Researcher: The target is a bacterial transcriptional regulator, possibly a single domain of it. Its site is mostly helical, with hydrophobic side chains interspersed with charged ones, and the binder is a 70-residue minibinder.

Target sequence: MRRDVFQAIADPIRREIIQVLAEAPLTVNAVAERFEISRPAVSKHLKILEECGIVIIHQQGRERFCQIQPSSLIPAFMWIDQYRKLWEARLDSFEEYLNELQQSKEPTEDNQVNTNQLKTNKKEDE

Starting binder: MSAKEIIKEFESVAELFEKKGDADNASIAYILILLIRVFMGPDSGFSEEEKKEFMETGMKILKKFKKLLQ

Predicted structure:
Amino acid sequence: MRRDVFQAIADPIRREIIQVLAEAPLTVNAVAERFEISRPAVSKHLKILEECGIVIIHQQGRERFCQIQPSSLIPAFMWIDQYRKLWEARLDSFEEYLNELQQSKEPTEDNQVNTNQLKTNKKEDE
Amino acid sequence: MSAKEIIKEFESVAELFEKKGDADNASIAYILILLIRVFMGPDSGFSEEEKKEFMETGMKILKKFKKLLQ
Repeated sequence: MRRDVFQAIADPIRREIIQVLAEAPLTVNAVAERFEISRPAVSKHLKILEECGIVIIHQQGRERFCQIQPSSLIPAFMWIDQYRKLWEARLDSFEEYLNELQQSKEPTEDNQVNTNQLKTNKKEDE
Repeated sequence: MSAKEIIKEFESVAELFEKKGDADNASIAYILILLIRVFMGPDSGFSEEEKKEFMETGMKILKKFKKLLQ
């Protein structure tokens, strides 16, 4: 289901539903009341979220409650944490390069090892 | 920085990335807002240590986004 989580959160309406449910569990009716779309459309979004495991819908008394399952979003957090680590590595290499330019007359000739800024195929960031 | 404060900062950053046409970083900012609301929300099930690590990661990304926009 990991791939389904990213598809589910790409939709802005489903992200808003998740954010509302992150504050508290709500009944299906209460979720529908918060949005200016039809109740069948909200139910369709909730079904997609339930099928991905992001939302659990269960009967409690006469009402059906929607509750977020935060652990289902751990793969999205892990992806962003990997992105952060890659970004930090690029920034650190750039800073090291700038430091070497400022101090190039002082270090020994063989010592700059960090080559790599860059060996990669970088992509344009801008 | 509280969860509410960092969310406001990411909202500002996402709007700026949109104005610059940087859809990738704007999308990342929106996903981080979602994750912060879910992971830092009540009854998320995460320990205080896990929440602290998540917030530290969020703050590091926010700092880099601000550098990109300066």

Where do the two meet?

Modeller: Every structure and outcome here is computed, and none is measured. The binder's second helix lays Leu34, Leu35, Val38 and Phe39 across a patch including target Ile9, Ile18, Leu73 and Phe77. Its third helix reaches target Phe77, Arg84 and Trp87.

Researcher: Take the binder mutations Ile28→Leu + Phe54→Leu. Ile28 rests on target Trp79 and Tyr83, and Phe54 on target Phe77. Suppose I claim this variant binds better than the start. Do you agree?

Modeller: I disagree; it is predicted to bind worse. No reliable pose emerges, so contacts cannot say which mutation is responsible. The starting design stays.

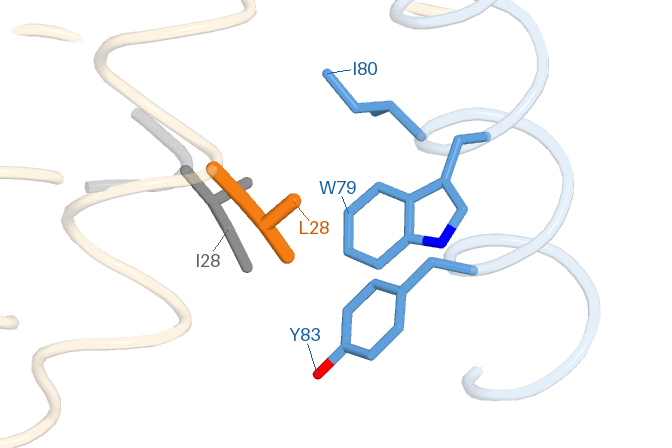
Ile28→Leu is shown near target Trp79, Ile80 and Tyr83, with the old side chain gray, the new one orange and target residues blue. Here and below, any dashes link polar atoms that lie close in one sampled model; some don't hold up in repeat predictions, and the text doesn't count them.

Researcher: Is binding worse or better with Ser27→Glu + Phe54→Leu? Ser27 has no steady partner, while Phe54 lies against target Phe77.

Modeller: Far better, by prediction, and both mutations carry forward. Glu27 grazes target Ala10, Leu54 keeps the Phe77 contact, and binder Thr57 gains a hydrogen bond to target Asp81. The smaller leucine may let the third helix settle differently, though neither mutation is isolated.

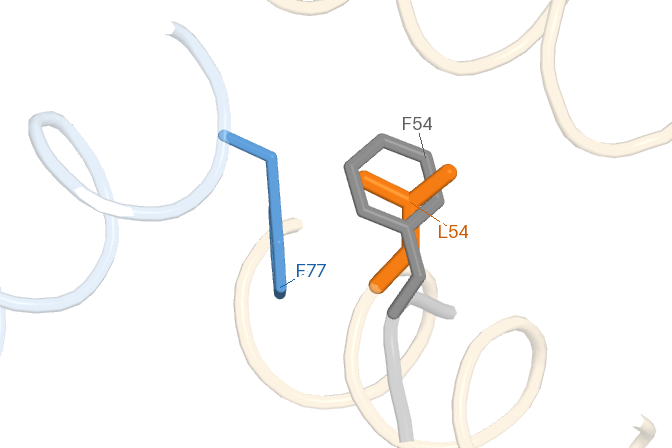
Phe54→Leu is shown beside target Phe77.

Researcher: Can Glu27→Thr + Ile61→Val out-bind the best design so far? Glu27 only brushes target Ala10, and Ile61, in the third helix, leans on target Arg84.

Modeller: No, it is predicted to fall short. Thr27 has no steady contact, while Val61 still meets Arg84. Losing a charge at one position or some hydrophobic bulk at the other could be the cost.

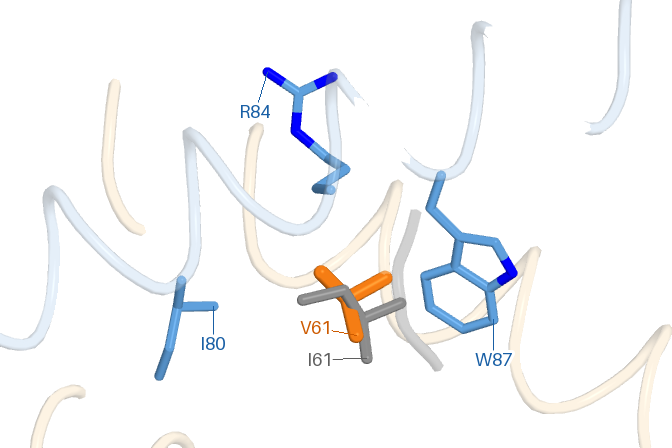
Ile61→Val is shown with target Ile80, Arg84 and Trp87.

Researcher: In Phe39→Leu + Lys60→Arg, the old phenylalanine touches target Leu73, Ile74 and Phe77, and the lysine lies against the similarly charged target Arg84. Would you agree that this is a better binder?

Modeller: I agree; it is predicted to bind better, and both mutations are kept. Leu39 retains Leu73 and Ile74. Arg60 stays near Arg84 but adds a salt bridge to target Glu88, which may offset the repulsion. Binder Phe46 trades target Pro70 for Phe77, and binder Glu27 settles onto target Ala10.

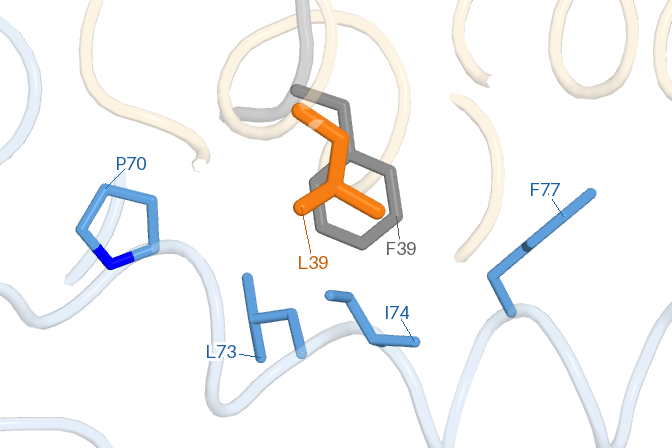
Phe39→Leu is shown among target Pro70, Leu73, Ile74 and Phe77.

Researcher: Does Asn25→Val + Leu35→Tyr make binding worse or better? Asn25 skims target Tyr83, and Leu35 nestles against target Leu73, Ala76 and Phe77.

Modeller: Far worse in the prediction, with no dependable pose. A larger, hydroxyl-bearing ring may not suit that hydrophobic patch, and valine's branched backbone-adjacent carbon is poorly suited to a helix.

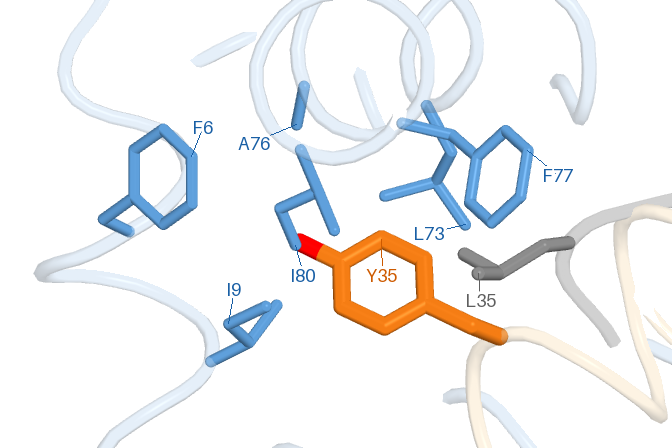
Leu35→Tyr is shown with target Ile9, Leu73, Ala76 and Phe77.

Researcher: Could Ile61→Ser + Leu68→Gln beat the best design so far? Both lie in the third helix, where Ile61 contacts target Arg84 and Leu68 has no regular partner.

Modeller: No, its predicted binding falls far short, and its placement is uncertain. I suspect the small, polar serine removes useful hydrophobic packing, since position 61 is the one in contact.

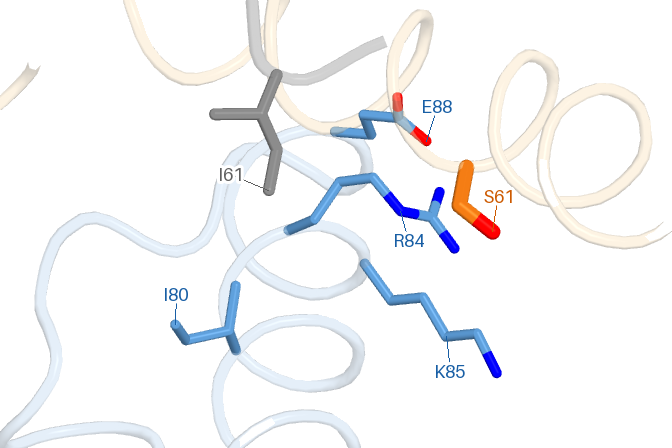
Ile61→Ser is shown near target Ile80, Arg84, Lys85 and Glu88, with the variant laid onto the earlier design's pose.

Researcher: Consider Ser44→His + Glu53→Trp. Ser44, in a loop, grazes target Pro70 and Ser71, and Glu53 just reaches target Phe77. The claim is that the variant binds better. Agree or disagree?

Modeller: Disagree; modelled binding is far worse. His44 does rest on Pro70, and Trp53 on target Ile74, Phe77 and Met78. But the pose shifts: despite other gains, binder Ile28 leaves target Tyr83 and binder Tyr30 leaves target Arg15. The bulky tryptophan may win its contacts at the expense of the overall fit.

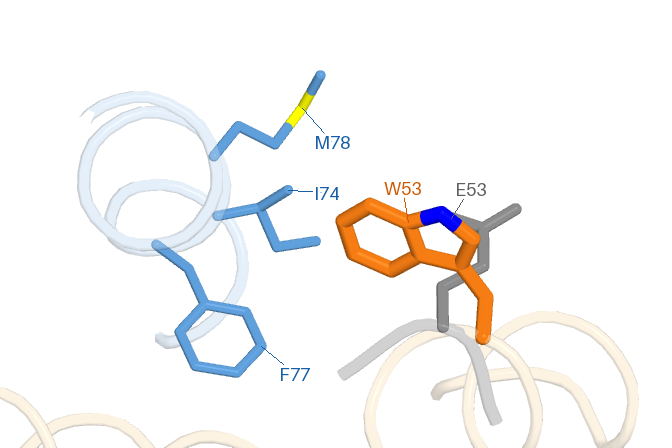
Glu53→Trp is shown with target Ile74, Phe77 and Met78, the old binder laid onto the new pose.

Researcher: Is binding worse or better with Tyr30→His + Glu53→Met? Tyr30 lies along target Arg15, and Glu53 has that light contact with target Phe77.

Modeller: Neither; predicted binding is about unchanged, so the mutations are not kept. His30 still lies along Arg15, suggesting either ring serves, and Met53 only skims target Phe77 and Asp81.

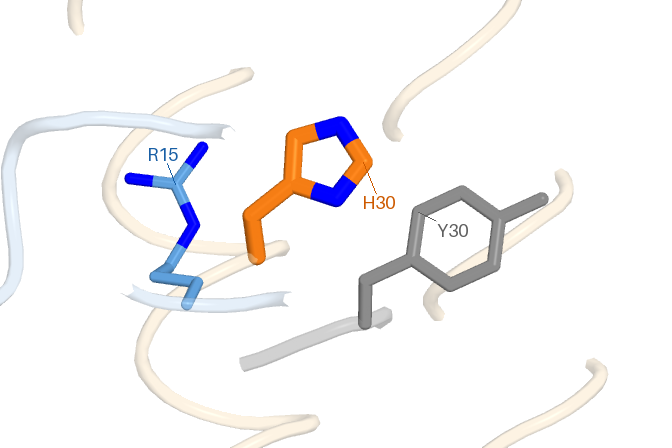
Tyr30→His is shown beside target Arg15.

Researcher: Can Ile31→Val + Leu39→Phe + Leu54→Ile out-bind the best design so far? Ile31 meets target Phe6, Ile9 and Ile80, Leu39 meets target Leu73 and Ile74, and Leu54 meets target Phe77.

Modeller: No, it is expected to bind far worse, and no trustworthy pose results. Phe39 is accommodated in the starting design, so the trouble may come from reshaping three hydrophobic contacts together.

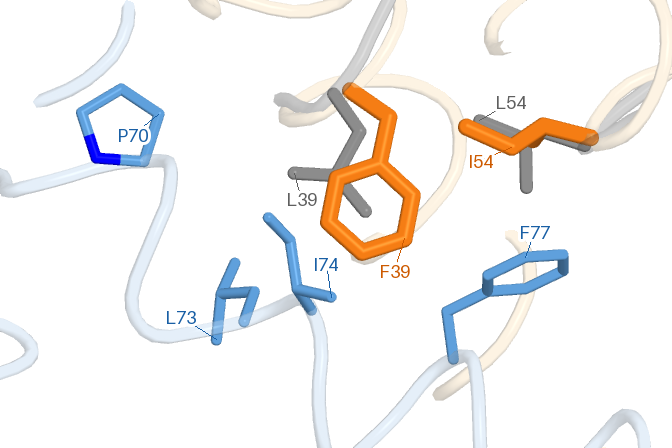
Leu39→Phe and Leu54→Ile are shown near target Pro70, Leu73, Ile74 and Phe77, with the variant laid onto the earlier design's pose.

Researcher: Leu32→Ala + Leu39→Trp replaces one leucine on target Ile80 and another on target Leu73 and Ile74. If I call it a better binder, do you agree?

Modeller: I disagree; computed binding is far worse, with no settled pose. Tryptophan may be too large for position 39, though its effect cannot be separated from the alanine's.

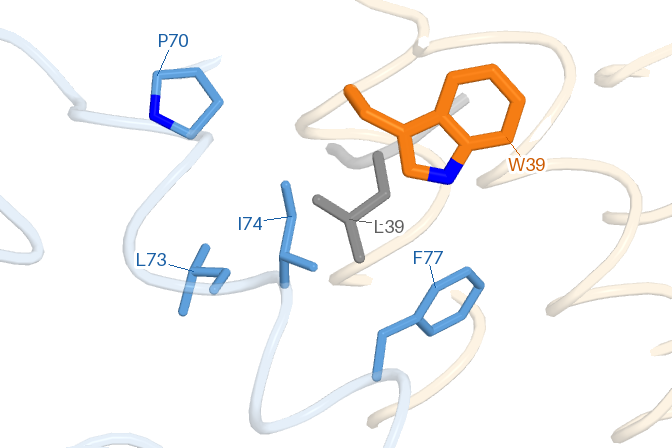
Leu39→Trp is shown among target Pro70, Leu73, Ile74 and Phe77.

Researcher: Which way does binding go with Asn25→Ile + Ser44→Met? The old contacts are light, Asn25 with target Tyr83 and Ser44 with target Pro70 and Ser71.

Modeller: It is predicted to be far worse. The variant cannot be placed with confidence, and those faint contacts do not explain so large a drop.

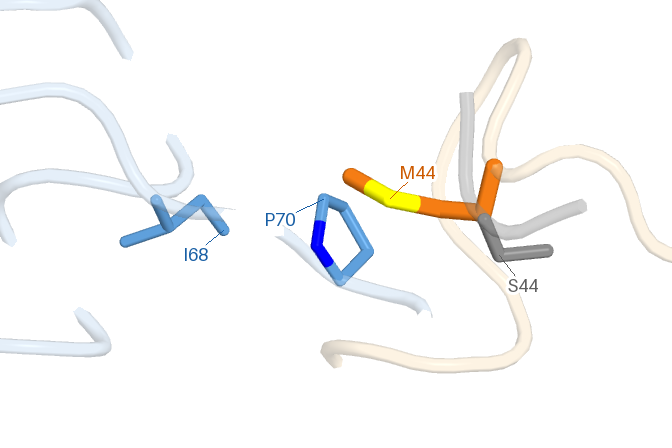
Ser44→Met is shown near target Ile68 and Pro70, with the variant laid onto the earlier design's pose.

Researcher: Can Arg37→Gly + Leu68→Tyr outdo the best design so far? Arg37 lies against target Gln19 and hydrogen-bonds to it, while Leu68 makes no lasting contact.

Modeller: No, it falls short in the prediction. Gly37 loses Gln19 and merely brushes target Ala22, and Tyr68 finds no steady partner. Glycine may also loosen the second helix by making its backbone more flexible.

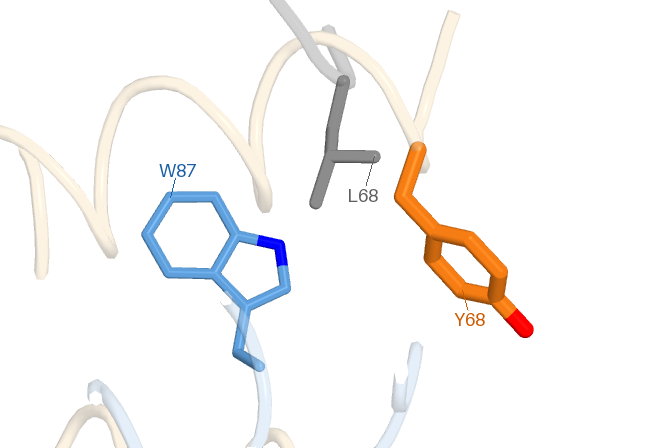
Leu68→Tyr is shown with target Trp87.

Researcher: Now Ser12→Glu + Tyr30→Glu + Arg37→Glu. Ser12, in the first helix, has no steady contact, Tyr30 rests on target Arg15, and Arg37 bonds to target Gln19. Would you accept the claim that this binds better?

Modeller: No, it is predicted to bind far worse. Glu12 remains unengaged and Glu37 still hydrogen-bonds to Gln19, but Glu30 hardly reaches Arg15. Losing the ring's packing or adding three negative charges could be responsible.

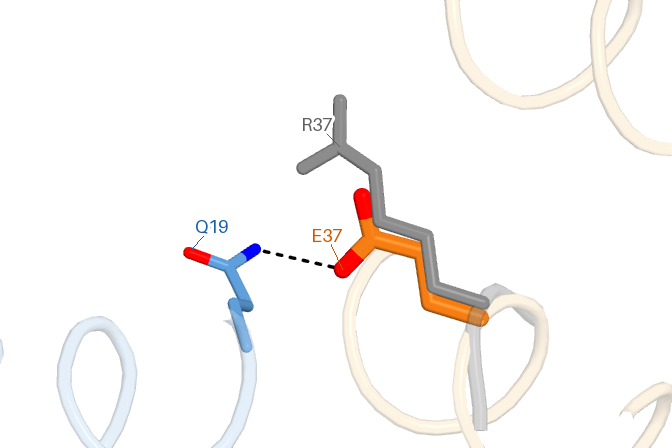
Arg37→Glu is shown beside target Gln19.

Researcher: Is binding worse or better with Leu34→Tyr + Lys64→Val? Leu34 sits among target Ile9, Arg15, Ile18 and Gln19, and Lys64 lies on target Trp87.

Modeller: Far worse, as modelled, and without a reliable pose. Burying tyrosine's hydroxyl may be costly, and valine may be too short to reach Trp87.

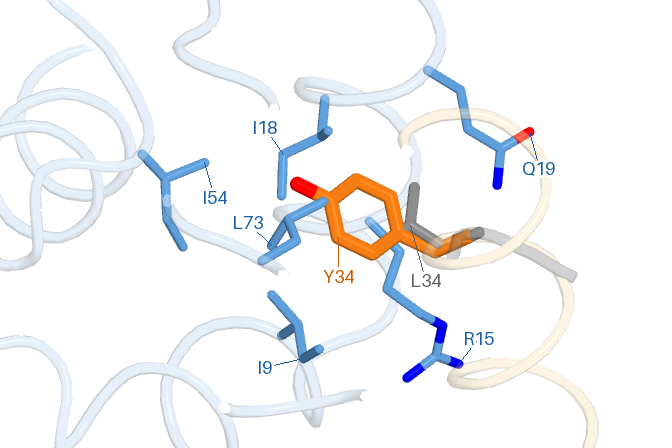
Leu34→Tyr is shown near target Ile9, Arg15, Ile18 and Gln19, with the variant laid onto the earlier design's pose.

Researcher: Could Arg60→Ala + Ile61→Thr out-bind the best design so far? Both old residues contact target Arg84, and Arg60 also forms the salt bridge to target Glu88.

Modeller: No, predicted binding falls far short. Ala60 still touches Arg84 but cannot form the bridge, Thr61 scarcely reaches Arg84, and binder Leu39 loses target Ile74. The third helix probably suffers from giving up charge pairing and hydrophobic bulk together.

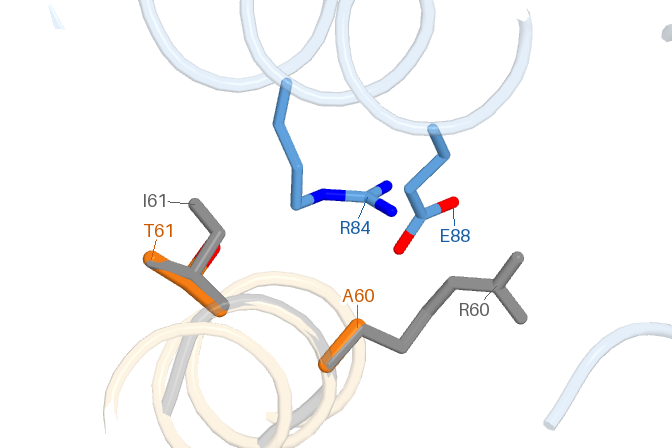
Arg60→Ala and Ile61→Thr are shown with target Arg84 and Glu88, the old binder laid onto the new pose.

Researcher: Take Ile28→Leu + Leu68→Gln. Ile28 rests on target Tyr83, and Leu68 still has no regular partner. I claim this variant binds better. Agree or disagree?

Modeller: Agree; it is predicted to bind better, and both mutations carry forward. Leu28 contacts target Ile80 and Trp87, binder Ile31 leaves Ile80, and Gln68 has no steady contact. Leucine's different branching may suit this surface. Each mutation also appears in an earlier losing variant, so the surrounding sequence seems to matter.

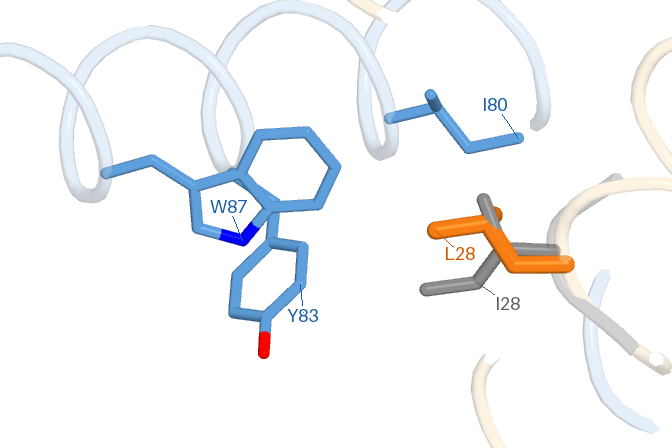
Ile28→Leu is shown with target Ile80, Tyr83 and Trp87.

Researcher: Does Leu34→Phe + Ile36→Phe + Thr57→Val make binding worse or better? Leu34 contacts target Ile9, Arg15, Ile18 and Gln19, and Ile36 has no steady partner. Thr57 touches target Phe77 and hydrogen-bonds to target Asp81.

Modeller: Far worse, by prediction, with no clear pose. Valine lacks threonine's hydrogen-bonding hydroxyl, and two new rings might crowd the second helix, but no single mutation can be blamed.

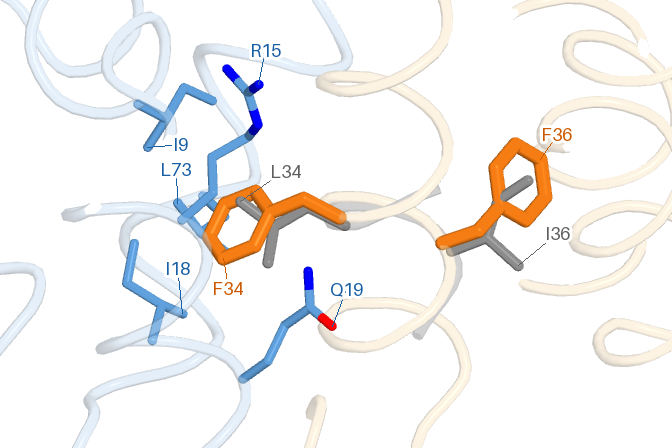
Leu34→Phe and Ile36→Phe are shown with target Ile9, Arg15, Ile18, Gln19 and Leu73, the variant laid onto the earlier design's pose.

Researcher: Can Asn25→Leu + Leu32→Ala + Leu34→Phe out-bind the best design so far? Asn25 now has no steady contact, Leu32 meets target Ile80, and Leu34 sits among the same four target residues.

Modeller: Yes, it is predicted to, and all three are kept. The pose shifts, Leu25 reaches target Arg90, Ala32 loses contact, and Phe34 retains all four neighbours. Binder Glu27 trades target Ala10 for a salt bridge to target Arg15. Binder Ile36 and Val38 gain target Phe77 and Ile18 respectively, while binder Leu28 and Ile31 lose target Trp87 and Ile9. Ala32 and Phe34 each appear in a losing variant, so shrinking one position while enlarging the other may be what lets the helix reseat, although Leu25 could contribute too.

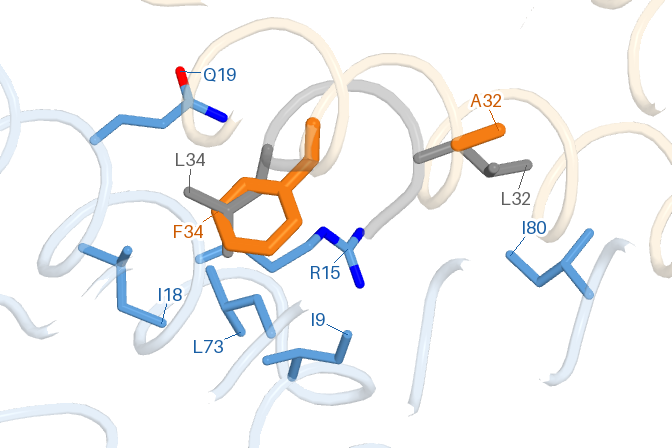
Leu34→Phe and Leu32→Ala are shown with target Ile9, Arg15, Ile18, Gln19, Leu73 and Ile80.

Researcher: In Asp24→Ser + Asp43→Glu, Asp24 has no regular partner, and Asp43, in the loop, brushes target Ala22 and Glu23. Would you agree this is a better binder?

Modeller: I disagree; predicted binding is about equal, so neither is kept. Ser24 touches target Ser93 and Phe94, and Glu43 grazes Ala22. The added contacts bring no apparent net benefit.

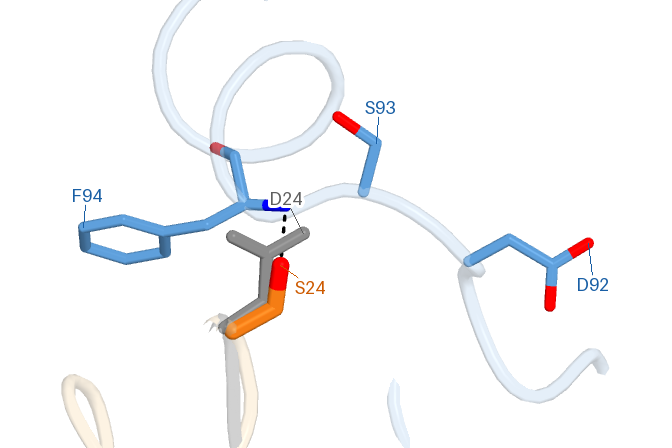
Asp24→Ser is shown with target Asp92, Ser93 and Phe94, the old binder laid onto the new pose.

Researcher: Which design is best overall?

Modeller: The one carrying Asn25→Leu + Ser27→Glu + Ile28→Leu + Leu32→Ala + Leu34→Phe + Phe39→Leu + Phe54→Leu + Lys60→Arg + Leu68→Gln. It is predicted to bind far better than the start, with a confidently modelled interface.

Final binder: MSAKEIIKEFESVAELFEKKGDADLAELAYIAIFLIRVLMGPDSGFSEEEKKELMETGMRILKKFKKQLQ

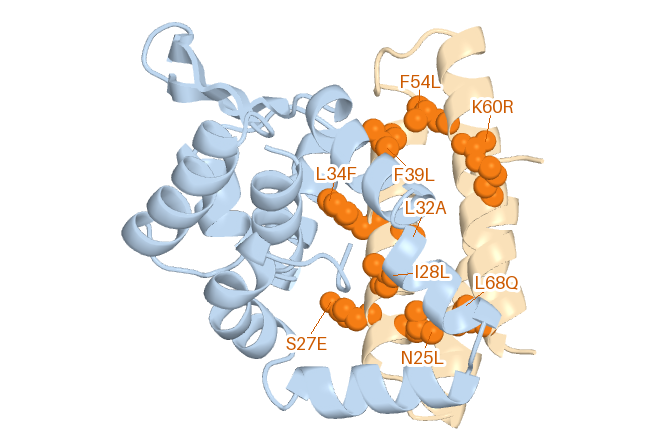
The whole final complex is shown with the target pale blue, the binder pale orange and side chains that differ from the start as orange spheres.

Researcher: What does this target want from a binder?

Modeller: The predictions favor a hydrophobic second helix: Leu28 on target Ile80 and Leu86, Ile31 on target Phe6, and Phe34, Leu35 and Val38 across target Ile9, Ile18 and Leu73. Target Phe77 is the hub, surrounded by binder Leu35, Ile36, Leu39, Met40, Leu54, Thr57 and Ile61. Around that core they favor complementary charges, with binder Glu27 pairing with target Arg15, and binder Arg60 and Lys64 with target Asp81 in the final pose.

They disfavor variants with tyrosine at binder position 34 or 35, tryptophan at 39 or 53, valine or isoleucine at 25, glycine or glutamate at 37, or a smaller or polar residue at 61. Those mutations all come with others, so these are cautions about combinations. Overall, the predictions favor side chains that fit together over simply adding bulk or contacts.